The starting design is a 67-residue minibinder that lays two helices against a largely helical face of ATP synthase subunit delta from a Marinimicrobia bacterium.

Target sequence: MQSNYKYAKTLFDLSKQTNSVNKIKNELKAVAYLYNKVSAFRLVLITKRINAENKSNIICNALNKFEPLIVEFVLILIKNNQTNNLLDIIMRFNNMCSADSNMNKISVTTASKLNDSQLDNIANIIYSKIGFKPEIDQFTDSELIGGIKLRIGNKIFDNSVSYQINQLKKTLHNM

Starting binder: MSLDFKTPEEYLRYLLDLADYLQEQAIPALREDNPDDPEENEEFAAILQRSQERFQREAYPAIEEES

Co-folded model of the target and the binder:
């Protein structure tokens, strides 16, 4: 079972819910730096020679300038004896951040160039449906036999995304 | 209540102070939680002290090179 994925996913989802993904990502860089460079940090997190209550008090006070979500996350790892997995969890969080950034990029390919009004309509429809402000890259392909080719990120998306793409095609045809 | 610093030097100084704090708390915690193992407590304390000195030596040149 990939408990590391589960911890990273939980942290990522909470970060998105609070609109703090980038801030959490940057502060996790500091946590990883401390883990790699500061032996006292690793010791407090990993040793069996310090009880969990003392570990928690030390970490809470040491990280008092960090986002509360990060402090609580580290405290949970201490209580669950998962602190040896901290770097792997941070790596998985970073991968989730990278995949999410790619989902905010949308490539729109059409047979002929769209005007600014058409692009704005596409951006607004996508924003209203998926909750992210898209960065749209427009492309033309004269060999496209009509319609629209839409690429969102690097992966095929679920049915709700497919439905939204079909609605965009209908919008463009009704122009 | 955030890690917003004006310069990379201020940020690294904060991390150095945080590392000192962690050492200052970890050593008494080792002694408190392991009263019957004084020799091992002091061995860990010495390791932490040497490690902190190395961290300080590595951090100060990096600060100077970033300016």
């Amino acid at each position: 079972m990939q408990s590391n994925y589960k911890y990273a996913k939980t942290l990522f989802d909470l970060s998105k819910q609070t609109n703090s993904v980038n801030k959490i990502k940057n502060e996790l860089k500091a946590v990883a730096y401390l883990y790699n460079k500061v032996s006292a940090f690793r010791l407090v997190l990993i040793t069996k020679r310090i009880n969990a209550e003392n570990k928690s008090n030390i970490i809470c006070n040491a990280l008092n300038k960090f986002e509360p979500l990060i402090v609580e996350f580290v405290l949970i790892l201490i209580k669950n004896n998962q602190t040896n997995n901290l770097l792997d969890i941070i790596m998985r969080f970073n991968n989730m951040c990278s995949a999410d950034s790619n989902m905010n990029k949308i490539s729109v390919t059409t047979a002929s160039k769209l005007n600014d009004s058409q692009l704005d309509n596409i951006a607004n429809i996508i924003y209203s449906k998926i909750g992210f402000k898209p960065e749209i890259d427009q492309f033309t392909d004269s060999e496209l036999i009509g319609g629209i080719k839409l690429r969102i990120g690097n992966k095929i998306f679920d049915n709700s995304v497919s439905y939204q793409i079909n609605q965009l095609k209908k919008t463009l045809h009704n122009m | 209540m955030s890690l917003d610093f004006k310069t990379p030097e201020e940020y690294l100084r904060y991390l150095l102070d945080l590392a000192d704090y962690l050492q200052e708390q970890a050593i008494p915690a080792l002694r408190e939680d392991n009263p019957d193992d004084p020799e091992e407590n002091e061995e860990f304390a010495a390791i932490l002290q040497r490690s902190q000195e190395r961290f300080q030596r590595e951090a100060y040149p990096a600060i100077e090179e970033e300016s």

The binder's first helix covers a hydrophobic stretch that includes target Leu34, Val38, Phe41 and Ala62. Its second helix runs past target Tyr33, Ser39 and Leu43, and polar residues around the connecting loop gather at target Arg49. All structures and binding outcomes here are computed, not measured. Every mutation is in the binder, and each trial builds on the running best, initially this design.

In trial 1, E32K with L48H likely gives a poorer binder than the running best. Lys32 loses a marginal contact with target Asn54. His48 hydrogen-bonds to target Ser39 but gives up leucine's contact with target Ala40, while binder Phe44 leaves target Leu43. The new bond may not repay the lost nonpolar packing.

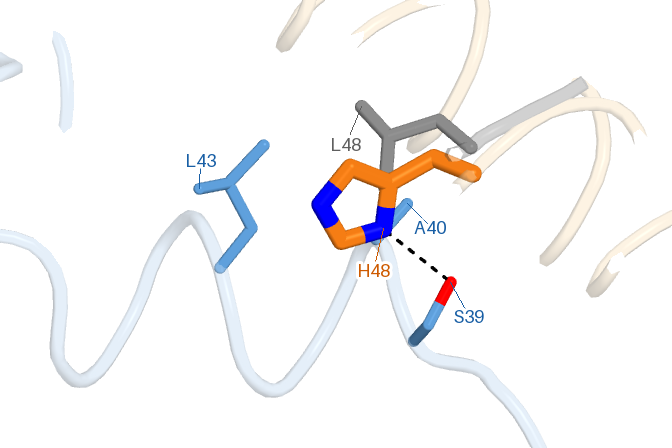
L48H beside target Ser39, Ala40 and Leu43, with the old side chain gray, the new one orange and target residues blue. In every panel, a dashed line is a polar contact in that particular model; the discussion ignores those that don't recur across predictions.

For the L3K and L22Y variant in trial 2, predicted affinity declines sharply, and no reliable pose emerges. Leu3 normally rests against target Glu27, Lys65 and Phe66, and Leu22 against target Phe41 and Ala62. Either the added charge or the bulkier ring could disrupt these contacts.

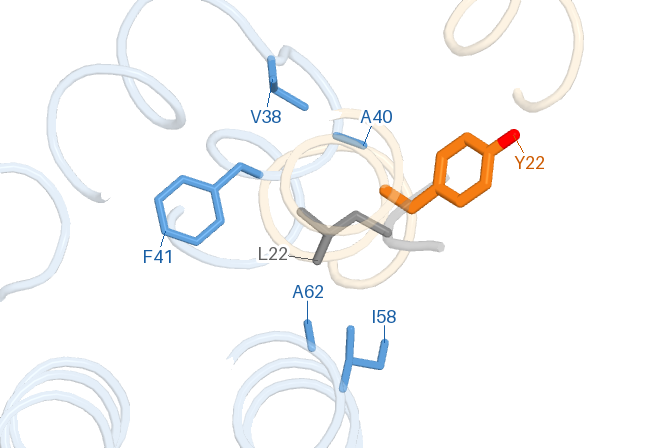
L22Y, overlaid on the earlier pose, near target Phe41, Ile58 and Ala62.

In trial 3, A19I with L22V is predicted to weaken binding greatly, again leaving the pose uncertain. Ala19 sits against target Val38, where a branched isoleucine may not fit, and valine shortens the side chain that reaches target Phe41.

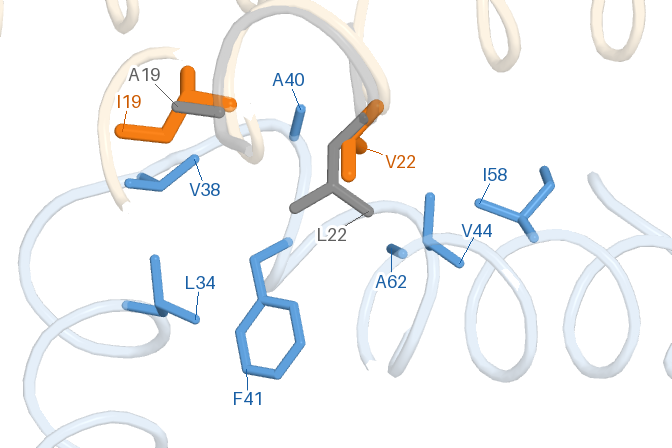
L22V and A19I, overlaid on the earlier pose, near target Val38, Phe41 and Ala62.

In trial 4, Q23M with N41Y presumably makes the binder far inferior to the running best. Gln23 only grazes target Ala40, whereas Asn41 hydrogen-bonds to target Arg49. A large ring might disturb that polar cluster, but the variant has no dependable pose to show it.

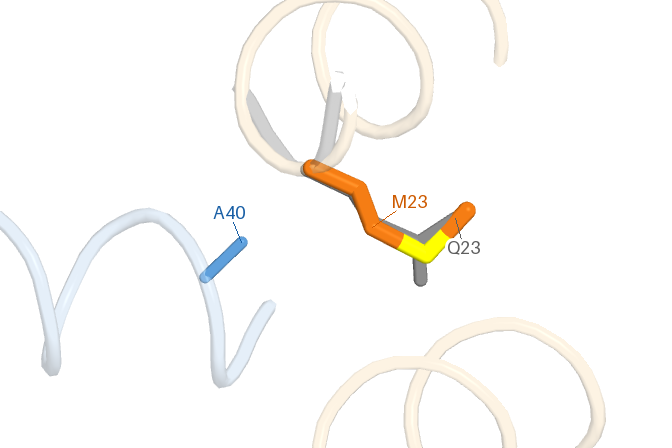
Q23M beside target Ala40.

Trial 5 pairs A26F with E40Y, likely yielding a much poorer binder. Phe26 presses on target Leu43, Val44 and Ile50, which alanine hardly reaches. Tyr40 stays against target Arg49 but cannot keep glutamate's salt bridge. Binder Leu30, Asp33 and Phe44 each lose a contact, suggesting that the added bulk displaces its neighbors.

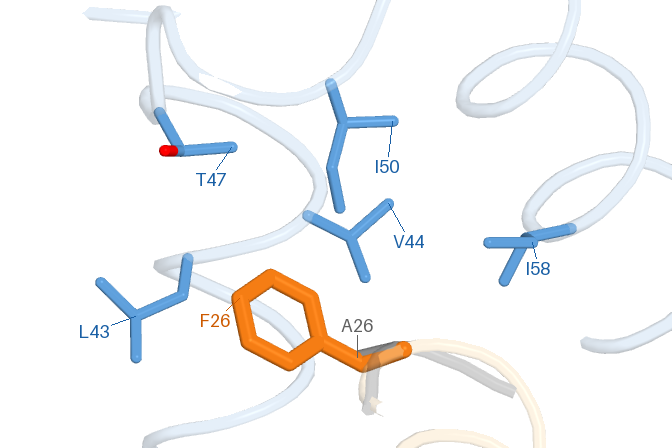
A26F among target Leu43, Val44 and Ile50.

With L3N and F44V in trial 6, predicted affinity holds roughly steady, and neither is kept. Asn3 drops leucine's contacts, but binder Met1 moves onto target Glu27 and Phe66, perhaps compensating. Val44 retains target Leu43 while losing target Arg49.

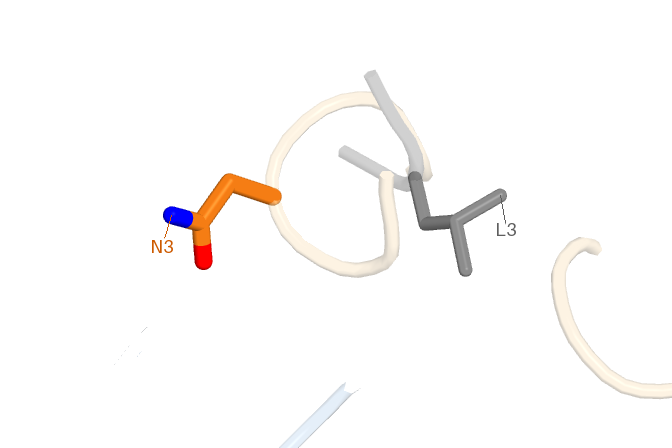
L3N, with the old binder overlaid on the new pose and no target residue close enough to draw.

In trial 7, L22V with N41Q weakens modelled binding. Val22 keeps target Phe41 and trades target Ala62 for Ala40 and Ile58. Gln41 loses the hydrogen bond to target Arg49, and binder Asp37 loses its salt bridge there, a plausible source of the decline. Since valine permits a pose here, the larger loss in trial 3 probably involves A19I.

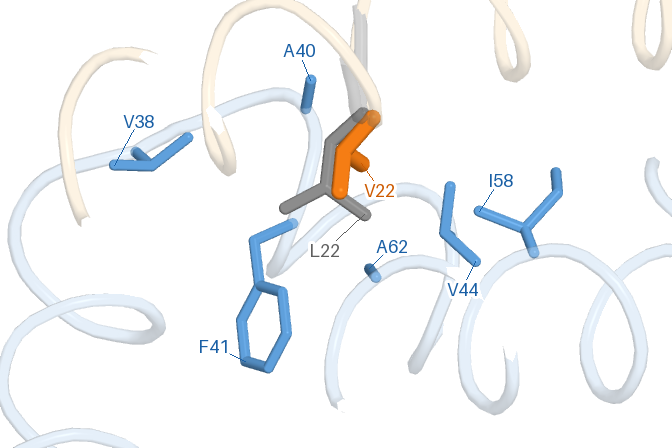
L22V near target Ala40, Phe41, Ile58 and Ala62.

In trial 8, Y21F with E40F presumably leaves the binder far inferior to the running best. Phe21 preserves tyrosine's contacts with target Asn61 and Ala62. Phe40 touches target Arg49 without a salt bridge, and binder Phe44 loses that arginine. The echo of trial 5 suggests that an aromatic ring suits position 40 poorly.

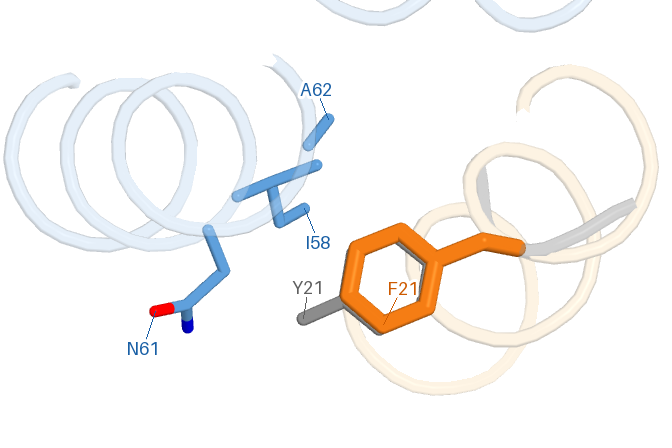
Y21F beside target Ile58, Asn61 and Ala62.

Trial 9 combines Y11T and E58N, likely producing a poorer binder. Tyr11 and Glu58 merely brush target Ala30 and Lys37, respectively, and their replacements make no consistent contact. Such small changes at the interface do not explain the decline.

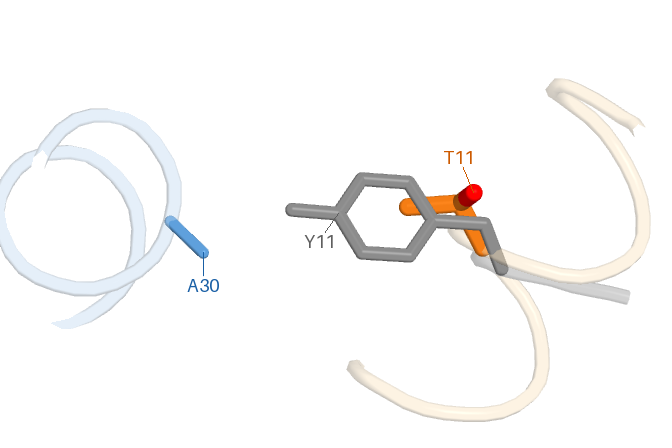
Y11T near target Ala30.

For Q23K with D36G in trial 10, predicted affinity improves, and both enter the running best. Lys23 skims target Ala40 as glutamine does, and loop position 36 stays clear of the target. The contacts offer no explanation, though glycine might ease the turn between the helices.

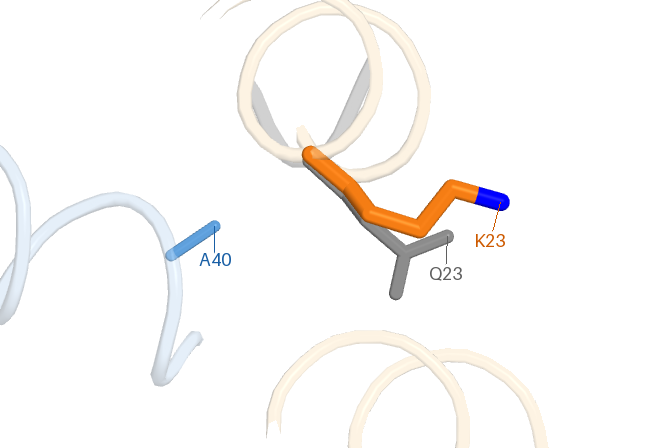
Q23K beside target Ala40.

In trial 11, S51G with E64A improves predicted binding, and both are carried forward. Gly51 gives up serine's hydrogen bond to target Ser39, while position 64, in the third helix, has no regular target contact before or after. That bond appears dispensable, but the source of the gain is unclear.

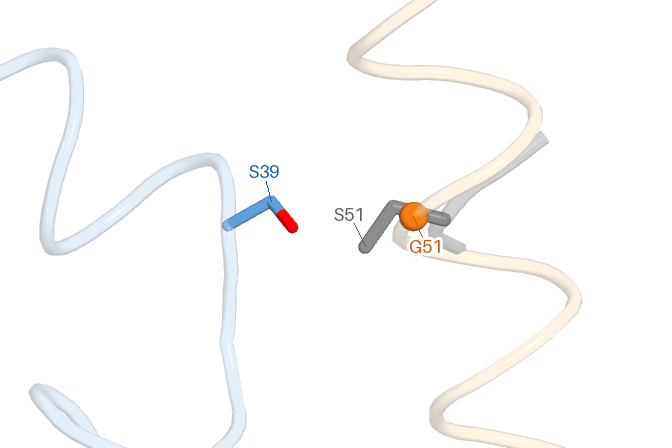
S51G beside target Ser39.

In trial 12, M1G with F44I presumably makes the binder superior to the running best, and both are retained. Gly1 lightly touches target Lys23, Lys65, Phe66 and Glu67, where methionine has no lasting contact. Ile44 keeps target Leu43 and releases target Arg49. Binder Leu18 and Leu48 pick up contacts with target Ala62 and Ser39, respectively, so the smaller side chains may let the helices settle.

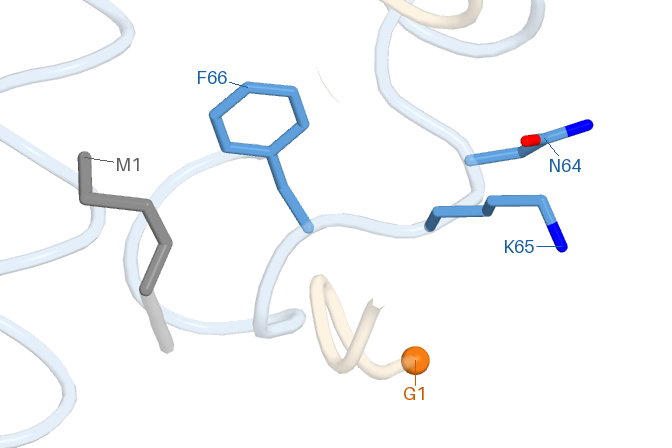
M1G, with the old binder overlaid on the new pose, near target Asn64, Lys65 and Phe66.

Trial 13 introduces L3E and F55D, likely giving a much poorer binder, with no trustworthy pose. Glu3 would bring negative charge near target Glu27. Asp55 removes the ring that covers target Tyr33, Lys37 and Val38. Either could be costly.

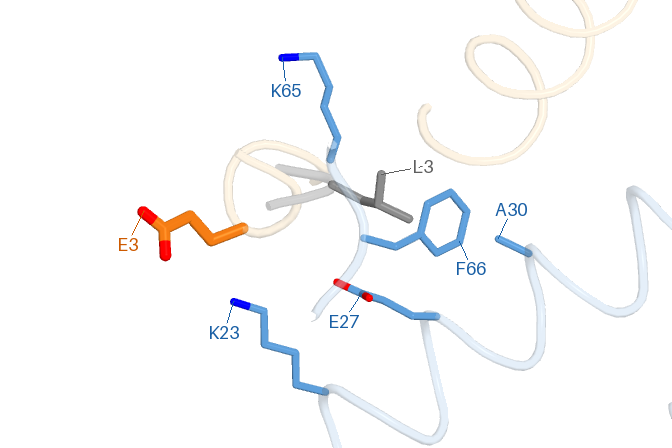
L3E, overlaid on the earlier pose, near target Glu27, Lys65 and Phe66.

For S2G with E66L in trial 14, computed affinity is essentially unchanged, and the running best stands. Gly2 keeps serine's hydrogen bond to target Lys65, which joins the two backbones and needs no side chain. Leu66 adds a contact with target Tyr33, without evident benefit.

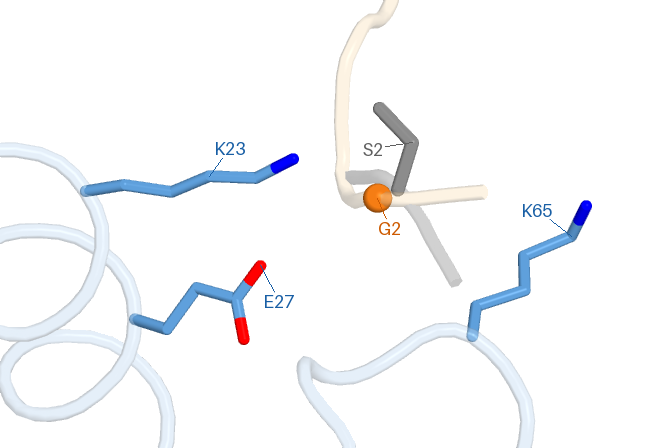
S2G near target Lys23, Glu27 and Lys65.

In trial 15, S2G with A62R has no appreciable effect on predicted binding, and neither is adopted. The backbone bond to target Lys65 again survives, and binder position 62 stays off the target as either alanine or arginine.

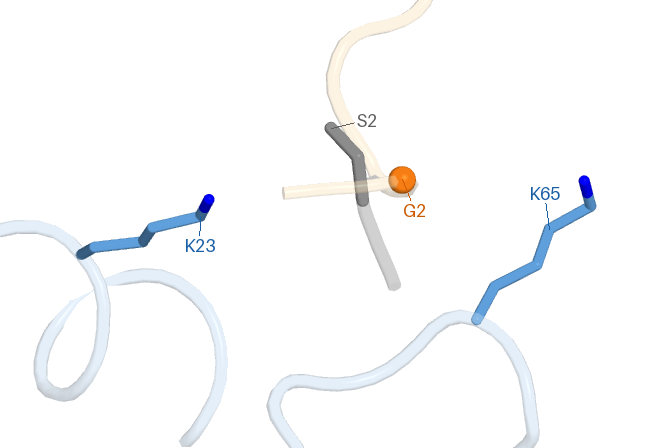
S2G near target Lys23 and Lys65.

In trial 16, Y14F with A62R presumably makes the binder far inferior to the running best. Phe14 keeps tyrosine's contact with target Lys65 and adds target Phe66, while binder Arg62 remains unengaged. Because A62R is tolerated in trial 15, the missing tyrosine hydroxyl is the likelier cause, although the contacts do not show why.

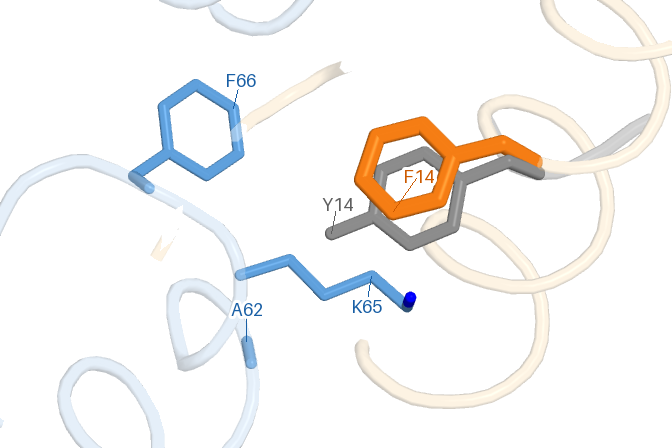
Y14F beside target Ala62, Lys65 and Phe66.

Trial 17 joins A19M and N41E, likely making a much poorer binder whose pose cannot be placed with confidence. Methionine may crowd target Val38, as proposed for isoleucine. Asn41 now only grazes target Arg49, and glutamate there could repel the binder's nearby acidic residues.

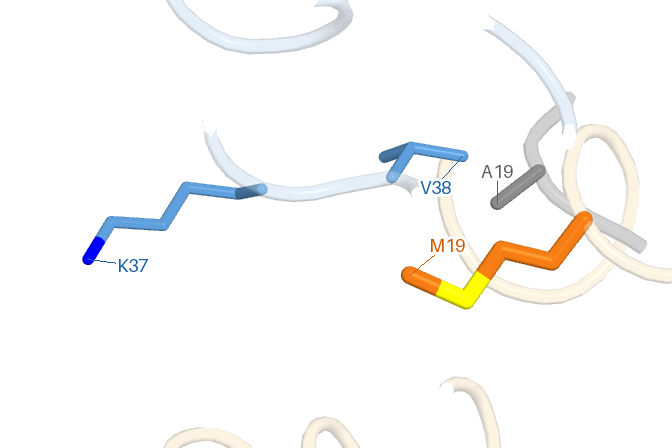
A19M near target Lys37 and Val38.

The best design overall is the one from trial 12, carrying M1G, Q23K, D36G, F44I, S51G and E64A. It is predicted to bind far better than the start, with a confidently modelled interface.

Final binder: GSLDFKTPEEYLRYLLDLADYLKEQAIPALREDNPGDPEENEEIAAILQRGQERFQREAYPAIAEES

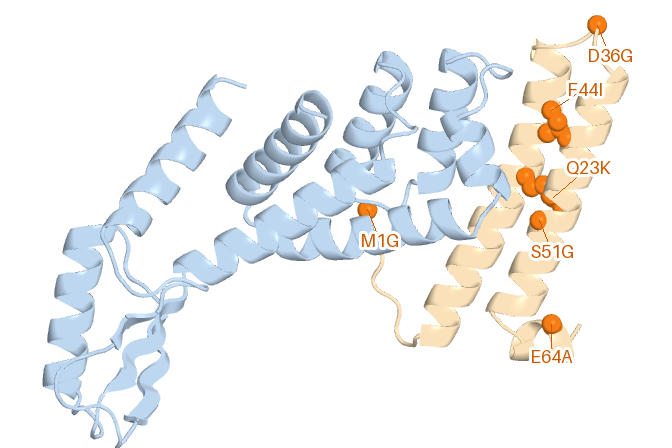
The final complex, with the target pale blue, the binder pale orange and side chains that differ from the start as orange spheres.

For this target, the predictions favor a nonpolar core of modest side chains: binder Leu15, Leu18, Ala19 and Leu22 over target Tyr33, Leu34, Val38, Phe41 and Ala62, with Ala29 and Leu30 on target Ile50. The second helix contributes aliphatic Ile44 and Leu48 at target Leu43, and aromatic Phe55 across target Tyr33, Lys37 and Val38. At one end, binder Leu3 and Tyr14 meet target Lys65, whose backbone bonds to position 2. At the other, binder Asp33 hydrogen-bonds to target Asn51 and Asn54, while Asn34, Asp37 and Glu40 surround target Arg49, with Asp37 supplying the salt bridge.

The predictions disfavor extra bulk at binder positions 19, 22 and 26, aromatic rings at 40, charge at 3 or 55, and replacement of Tyr14 or Asn41. Because the mutations come in pairs, each warning is an inference. The favored changes mostly shrink side chains at or beyond the rim of the interface, leaving its core in place.